# Minibinder mutations against a SpoOB alpha-helical domain-containing protein

Target, a SpoOB alpha-helical domain-containing protein from Paenibacillus rigui: MFNHYRHDWMNEIQLLFGYVKLKKYDKLDGLMEKIKIKVQRESLISKLGVPELVVYLFSFQSMVKDLLLEVELEQEIRLNEIMQDTNSISRLLMGMLEVLKCNAHDSEDEHHVKLQLTADSEFFNADFRYQGAINPSLFRERLRPLLEHYGPQLQWHIQMEDYQAVIGIAVPLNT

Starting design, a 68-residue minibinder: MRVADMTPEQLLRYYERRKAWAEAQMAEPGGNSPEVEWNFIDPQGESRVVTPAEYLRLVREEIRRLRQ

This is the structural model for those sequences.
Amino acid sequence: MFNHYRHDWMNEIQLLFGYVKLKKYDKLDGLMEKIKIKVQRESLISKLGVPELVVYLFSFQSMVKDLLLEVELEQEIRLNEIMQDTNSISRLLMGMLEVLKCNAHDSEDEHHVKLQLTADSEFFNADFRYQGAINPSLFRERLRPLLEHYGPQLQWHIQMEDYQAVIGIAVPLNT
Amino acid sequence: MRVADMTPEQLLRYYERRKAWAEAQMAEPGGNSPEVEWNFIDPQGESRVVTPAEYLRLVREEIRRLRQ
């Protein structure tokens, strides 16, 4: 995990040096913007305040090759401060990603999931936008029990098609 | 927070937010398909799986009841 993460960053650094050496400044601007976005995203993830979830998300991004995970937060979310039960929400999010990973592993193609985390004073939301071939029995047999186990406070929605799925959850906050 | 533990004022705000969300989702292509599954949570905290159209109907009814 840590070695793969370090090697990924070293590749970006070598591209940076190459573009500077070749005076390809237009490509350098693009690479720098990509790096800036990546650093900002990782900073927001690290600030979730739930170490197990943070480590899980980073290791997933570095080591899982069958499913490309993109985690998006537009603002800081301190999950440990807004949620009454951080263990349950963390296990739910990790469990949902494990189901998606199993679905991707059964396919020859690369799959992609975008996980968007948002929160306001009334709700915490997590939205999974999955791209790739869908095994609907896997989703029903594995995903539905996770949602039901979390409890009756969990709002969820599922839309499945042959090559994409949208799964969302929302938890009312104690405000 | 559990829906069953909400005050009437909190429930009204909750369902108003869910109504806005549902309307936005149903405006998307395929968002009103009967294959789409949403869980509706009633004021007692009971959950059931419904279509988007039924979800919106139920939420609107709860808002009407709470505004009386």
């Amino acid at each position: 995990m840590f070695n793969h993460y370090r090697h990924d960053w070293m590749n970006e650094i070598q591209l940076l040096f190459g573009y500077v050496k070749l005076k390809k400044y237009d490509k350098l601007d693009g690479l720098m913007e990509k790096i800036k976005i990546k650093v900002q995203r990782e900073s927001l993830i690290s600030k979730l305040g739930v170490p197990e979830l943070v480590v899980y998300l980073f290791s997933f991004q570095s080591m899982v090759k069958d499913l490309l995970l993109e985690v998006e937060l537009e603002q800081e979310i301190r999950l440990n401060e807004i949620m009454q039960d951080t263990n349950s929400i963390s296990r739910l999010l990790m469990g949902m990603l494990e189901v998606l990973k199993c679905n991707a592993h059964d396919s020859e193609d690369e799959h992609h999931v975008k996980l968007q985390l948002t929160a306001d004073s009334e709700f915490f939301n997590a939205d999974f936008r999955y791209q790739g071939a869908i095994n609907p029995s896997l989703f029903r047999e594995r995903l539905r029990p996770l949602l039901e186990h979390y409890g009756p406070q969990l709002q969820w929605h599922i839309q499945m098609e042959d090559y994409q799925a949208v799964i969302g959850i929302a938890v009312p906050l104690n405000t | 927070m559990r829906v069953a533990d909400m005050t009437p004022e909190q429930l009204l705000r909750y369902y108003e937010r869910r109504k806005a969300w549902a309307e936005a989702q149903m405006a998307e292509p395929g968002g009103n398909s009967p294959e789409v599954e949403w869980n509706f949570i009633d004021p007692q905290g009971e959950s059931r799986v419904v279509t988007p159209a039924e979800y919106l109907r139920l939420v609107r009814e709860e808002i009407r009841r709470l505004r009386q």

The site consists mostly of target strands and loops, with R140 and R144 on a neighboring helix. The binder's first strand, including E37 and N39, forms backbone hydrogen bonds with target I158 and W156. Its first helix faces target D120, E122, F123, Q155 and H157, and its N-terminal loop lies along target P172 and N174.

All structures and binding effects here are computed rather than measured, and they may be mistaken. Each step mutates the best design so far and is compared with it.

## Step 1: E35I

E35I is predicted to be damaging. Binder E35 sits in a loop without a stable target partner, and isoleucine only grazes target M160. Binder I41 reaches target Q153, but the N-terminal loop loses contacts with P172 and N174 as its backbone hydrogen bond shifts to L173. The new hydrophobic group probably finds too little to cover. The starting design stays.

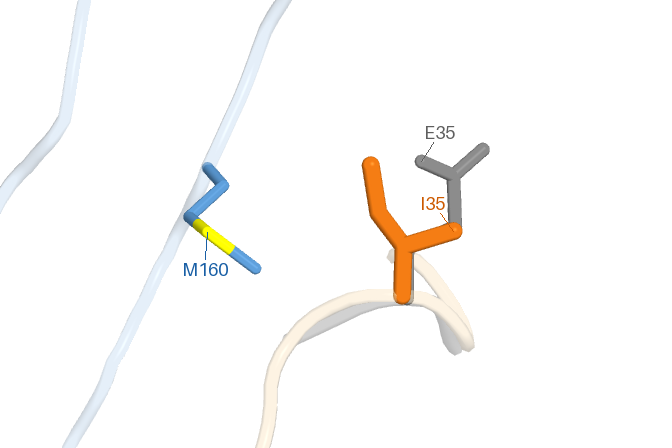
E35I near target M160, with the old side chain in gray, the new one in orange and target residues in blue. Throughout, dashed lines are the polar contacts of just the one model drawn; the discussion ignores those that don't recur across predictions.

## Step 2: N39D

N39D is expected to reduce affinity sharply. On the first strand, binder N39 rests against target Q155 and W156 and hydrogen-bonds to the backbones of L154 and W156. The aspartate variant cannot be placed reliably. Aspartate has a similar shape but lacks the amide's hydrogen-bond donor, which this stretch of backbone probably needs.

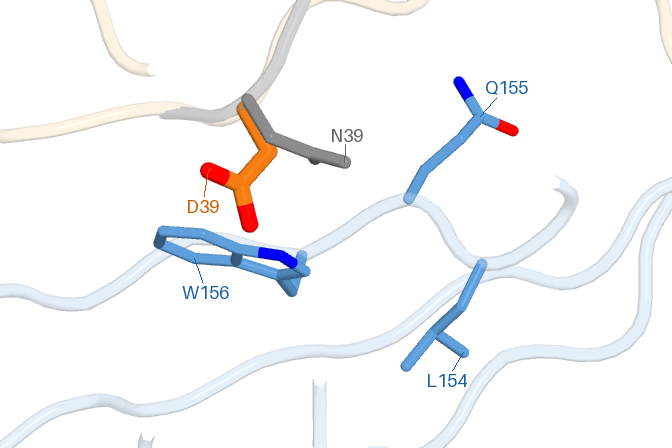
N39D laid onto the earlier design's pose, with target L154, Q155 and W156.

## Step 3: R17K

With R17K, the binder is predicted to bind more weakly. Binder R17, on the first helix, forms salt bridges with target D120 and E122 and leans on F123. Lysine keeps the E122 bridge and the F123 contact but misses D120. Arginine's broad guanidinium group appears better able to span both acids.

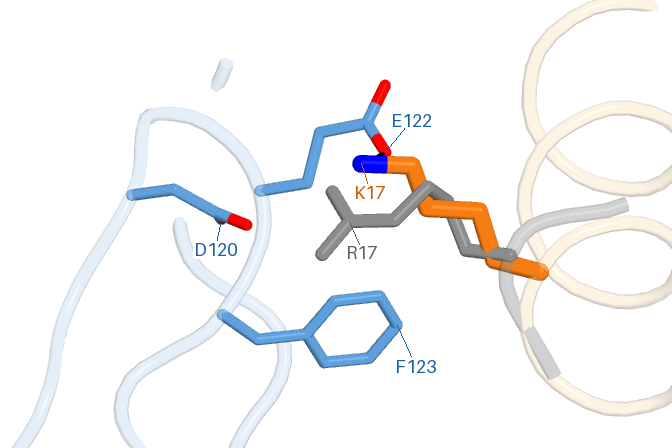
R17K with target D120, E122 and F123.

## Step 4: R17Q

R17Q comes out far behind in the prediction. Glutamine touches and hydrogen-bonds to target E122, but both salt bridges and the F123 contact disappear. Binder M6 and Y14 also leave target P172. A shorter, neutral amide seems to replace neither arginine's charge nor its nonpolar stem.

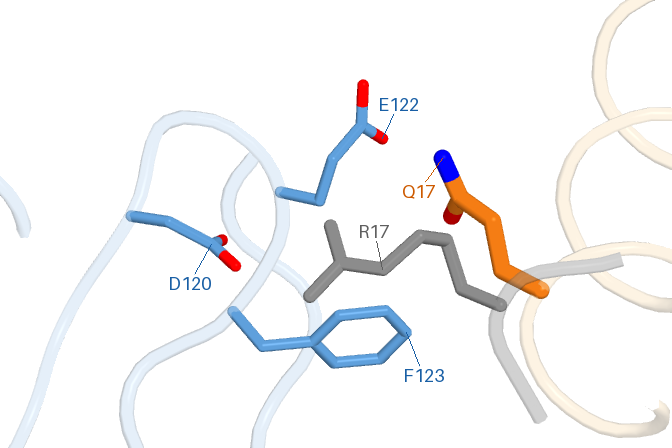
R17Q with target D120, E122 and F123.

## Step 5: M1N

M1N is predicted to be highly damaging. Binder M1 lies against target N174 and makes a backbone hydrogen bond with P172. With asparagine, the binder's position becomes uncertain. Since the backbone could in principle make the same bond, the loss of a hydrophobic side chain is the likelier cause.

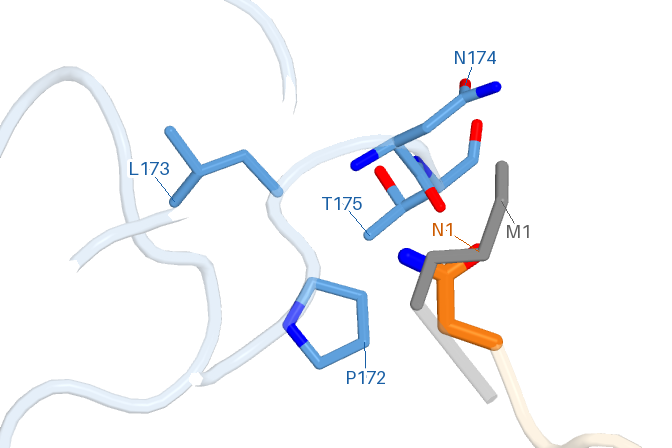
M1N with target P172, L173, N174 and T175.

## Step 6: V36L

The V36L variant is predicted to bind much more weakly. Binder V36, just before the first strand, touches target Q159, and no dependable binding arrangement emerges with leucine. Valine is smaller and its β-branching favors an extended backbone, so either size or shape may matter here.

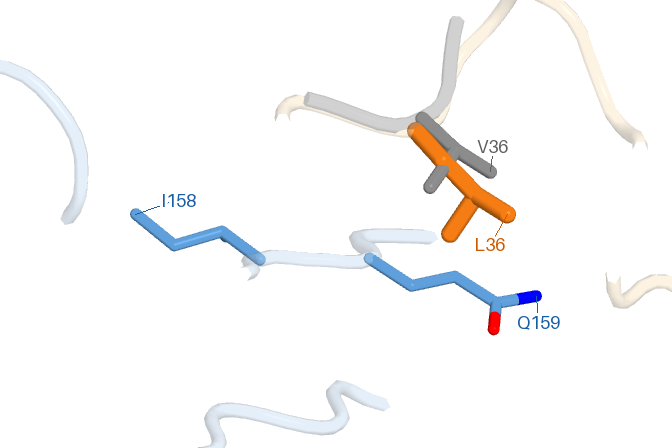
V36L with target I158 and Q159.

## Step 7: R13N

A large drop in affinity is expected from R13N. Binder R13, one helical turn from R17, forms a salt bridge with target E122. The short, neutral asparagine hardly reaches that residue, and binder M1 and M6 lose their hold on target P172 and N174. The salt bridge may help seat this whole end of the binder.

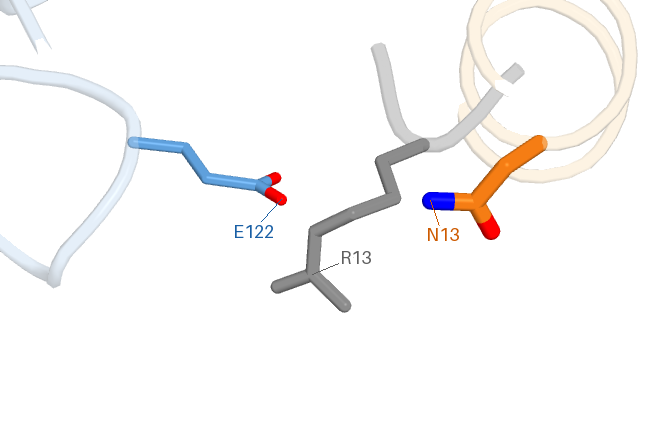
R13N with target E122.

## Step 8: R13H

R13H comes out behind in the prediction. Histidine lies against target E122 and hydrogen-bonds to it in place of the salt bridge. Binder E37 gains a bridge to target R140, but M1, M6 and Y14 lose their P172 contacts. Keeping a polar link to E122 may explain why histidine costs less than asparagine.

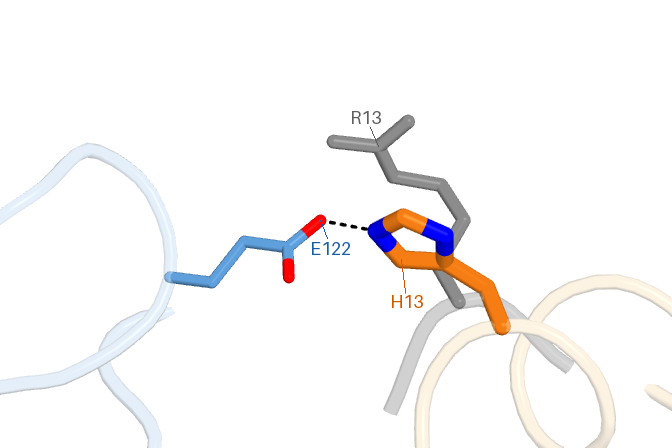
R13H with target E122.

## Step 9: R17M

R17M is expected to reduce affinity. Methionine lies along target E122 and F123 but forms neither of arginine's salt bridges. Like lysine, it keeps the F123 contact and fares better than glutamine, suggesting that the nonpolar stem contributes alongside the charge.

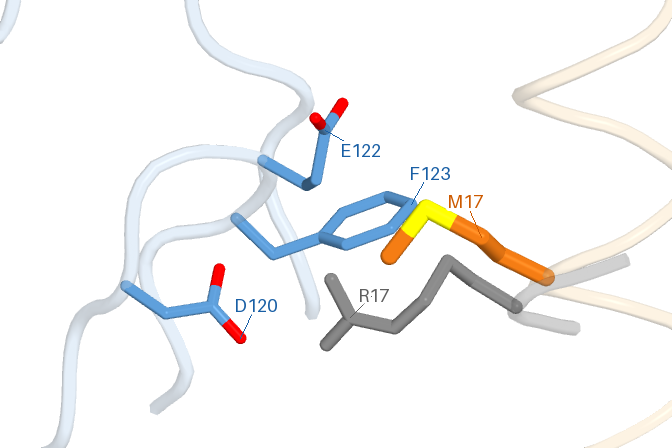
R17M with target D120, E122 and F123.

## Step 10: G45K

G45K falls far behind in the prediction. Binder G45, on the second strand, just brushes target P152, and lysine finds no lasting partner. Binder M1, M6 and Y14 lose contacts with target P172. The local contacts do not explain so large an effect, though the fold may rely on backbone angles that glycine adopts easily.

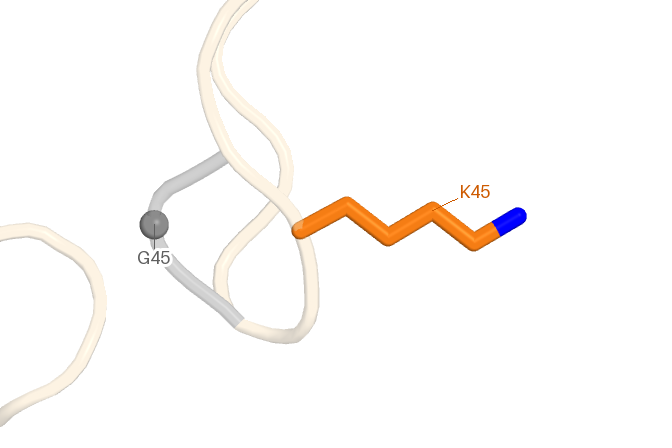
G45K, with the old binder laid onto the new pose and no target residue close enough to draw.

## Step 11: Q10S

Q10S is predicted to be severely damaging. Neither glutamine nor serine at this first-helix position contacts the target consistently. Yet binder R13 loses its bridge to target E122, and M1 and Y14 lose contacts with P172. The effect looks indirect, perhaps because serine supports a helix less well. The starting design remains the best design so far.

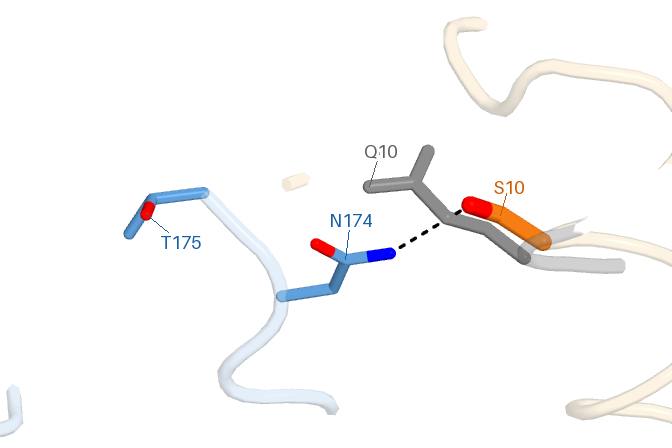
Q10S with target N174 and T175.

## Step 12: V49T

V49T is predicted to be advantageous. On the binder's second strand, threonine rests against target W156 as valine did. Nearby, binder N39 adds a hydrogen bond to the backbone of target G151, and S47 meets the same glycine. Threonine keeps the β-branched shape, and its hydroxyl may suit a partly exposed edge, although it shows no hydrogen bond to the target. V49T is carried forward.

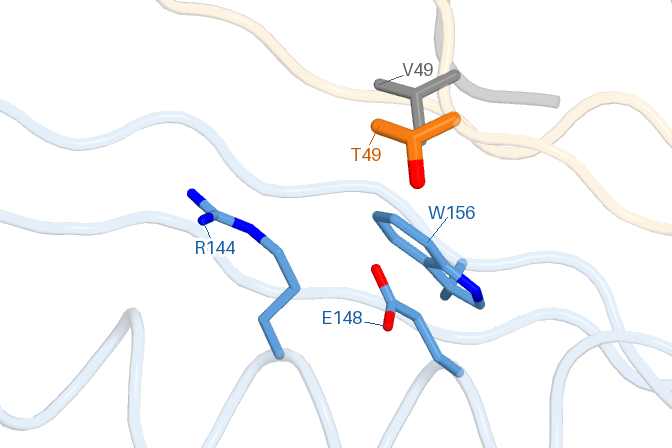
V49T with target R144, E148 and W156.

## Step 13: N39L

N39L is expected to reduce affinity greatly. Binder N39 now hydrogen-bonds to the backbones of target G151, L154 and W156, which a leucine side chain cannot do, and the variant has no reliable placement. With both aspartate and leucine faring poorly, the neutral amide appears to be what this position needs.

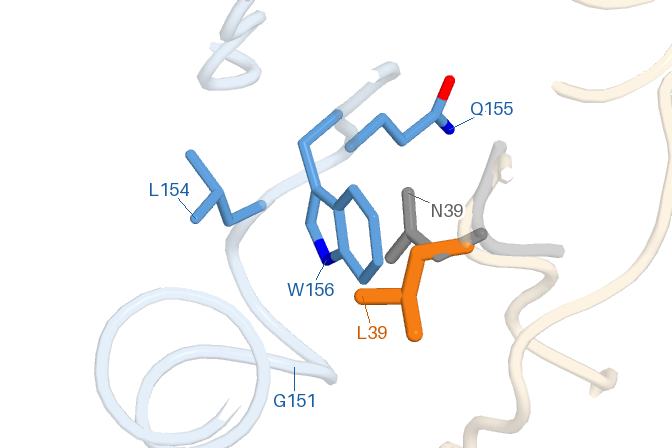
N39L with target G151, L154, Q155 and W156.

## Step 14: S47H

With S47H, the binder is predicted to bind far more weakly. Binder S47, on the second strand, sits against target G151 and P152. Histidine leaves the arrangement of the complex in doubt, possibly because its ring is too bulky for so close an approach.

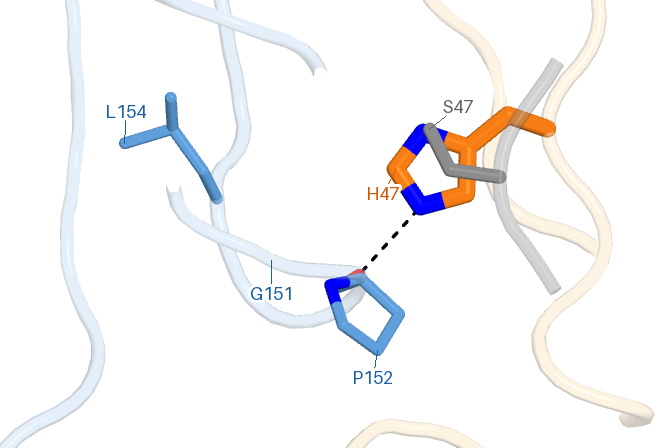
S47H with target G151, P152 and L154.

## Step 15: M1I

M1I is expected to enhance affinity. Isoleucine keeps the backbone hydrogen bond with target P172 and nestles against P172, L173 and N174, where methionine lay only against N174. Together with the asparagine result, this suggests that the loop suits a hydrophobic partner, particularly a compact, branched one. The best design so far becomes M1I/V49T.

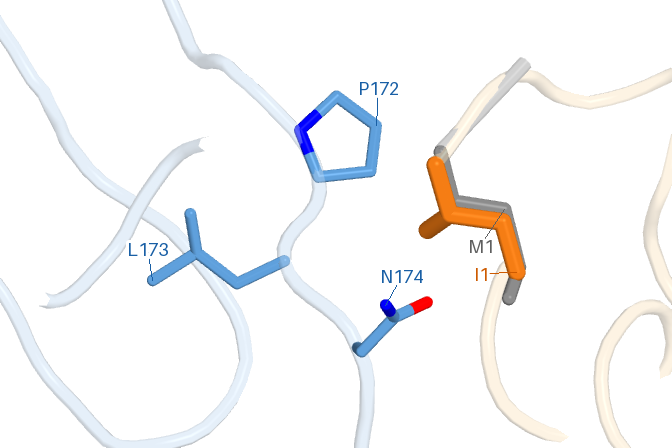
M1I with target P172, L173 and N174.

## Step 16: R17M

On the M1I/V49T background, R17M is predicted to be highly damaging. Methionine again touches target E122 and F123 while giving up the bridges to D120 and E122. Binder E37 also switches from target R144 to R140, and S47 leaves G151. The penalty is larger than before, so nonpolar contact alone seems an unreliable substitute for arginine.

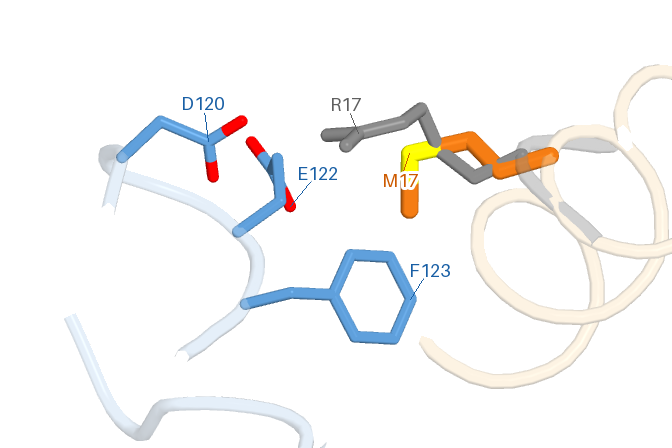
R17M with target D120, E122 and F123.

## Step 17: Q25H

Q25H comes out ahead in the prediction. Binder Q25, late in the first helix, has no regular target partner. Histidine hydrogen-bonds to target H157 and Q159 and lies against H157 and V166, so its flat, polar ring appears to suit this mixed surface.

Binder E28 and E37 gain salt bridges to target R129 and R140, respectively, and the P29 backbone bonds to target Q159. Binder R17 lies less closely against E122, N39 loses its G151 bond and I41 leaves Q155. Q25H is carried forward.

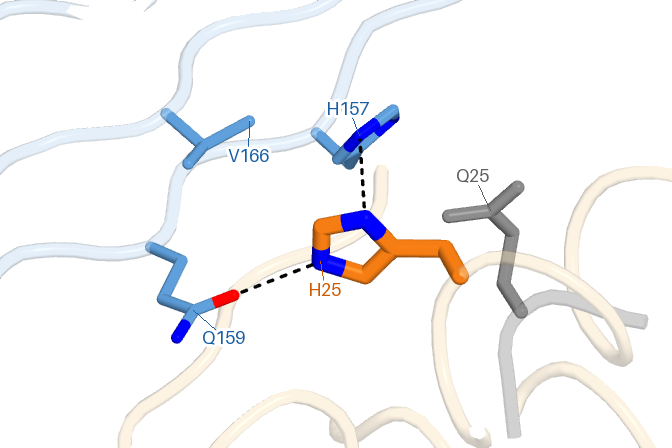
Q25H with target H157, Q159 and V166.

## Step 18: E37Q

The E37Q variant is predicted to bind much more weakly. Binder E37, on the first strand, bridges target R140 and R144. Glutamine keeps the backbone bond with I158, but its side chain only hydrogen-bonds to R140. Binder H25 also loses its links to target H157 and its bond to Q159. The paired arginines probably call for a negative charge, and the mutation is dropped.

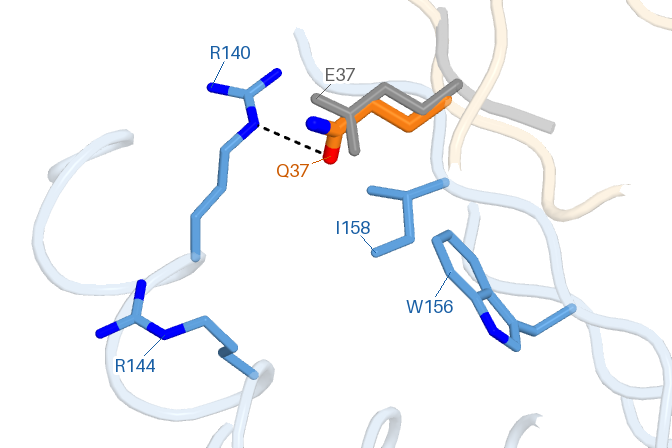
E37Q with target R140, R144, W156 and I158.

## The resulting design

The overall best is M1I/Q25H/V49T. It comes out far ahead of the starting design in the prediction, and its interface is modelled with confidence.

Final sequence: IRVADMTPEQLLRYYERRKAWAEAHMAEPGGNSPEVEWNFIDPQGESRTVTPAEYLRLVREEIRRLRQ

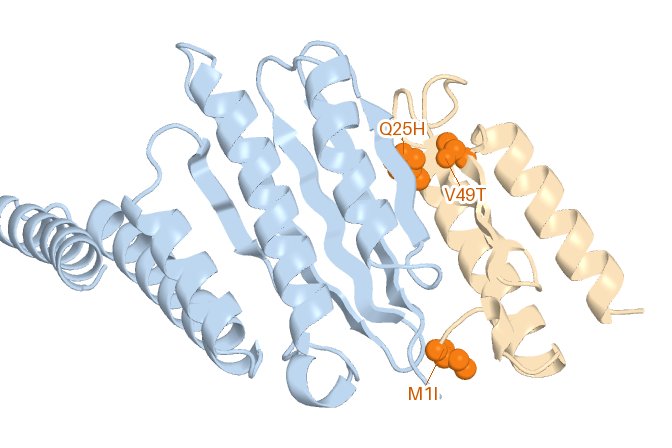
The final complex, with the target in pale blue, the binder in pale orange and side chains that differ from the start as orange spheres.

## What this target wants from a binder

The predictions favor a binder strand paired with target W156 and I158. Along it, binder N39 offers a neutral amide to the target backbone, and E37 offers an acid to target R140 and R144.

On the first helix, they favor arginines at binder positions 13 and 17 for the acidic D120/E122 patch, with R17 also covering target F123. Histidine at 25 suits target H157, Q159 and V166. At the edges, they favor hydrophobic isoleucine at binder position 1 against target P172 to N174, and threonine at 49 against W156.

The predictions argue against neutralizing binder R13, R17 or E37, shortening R17 to lysine, replacing N39 with an acid or a hydrophobe, placing a small polar residue at 1, or adding bulk at 36 and 47. They also favor keeping binder Q10, E35 and G45, where the mutations tried are predicted to be damaging despite little direct contact with the target.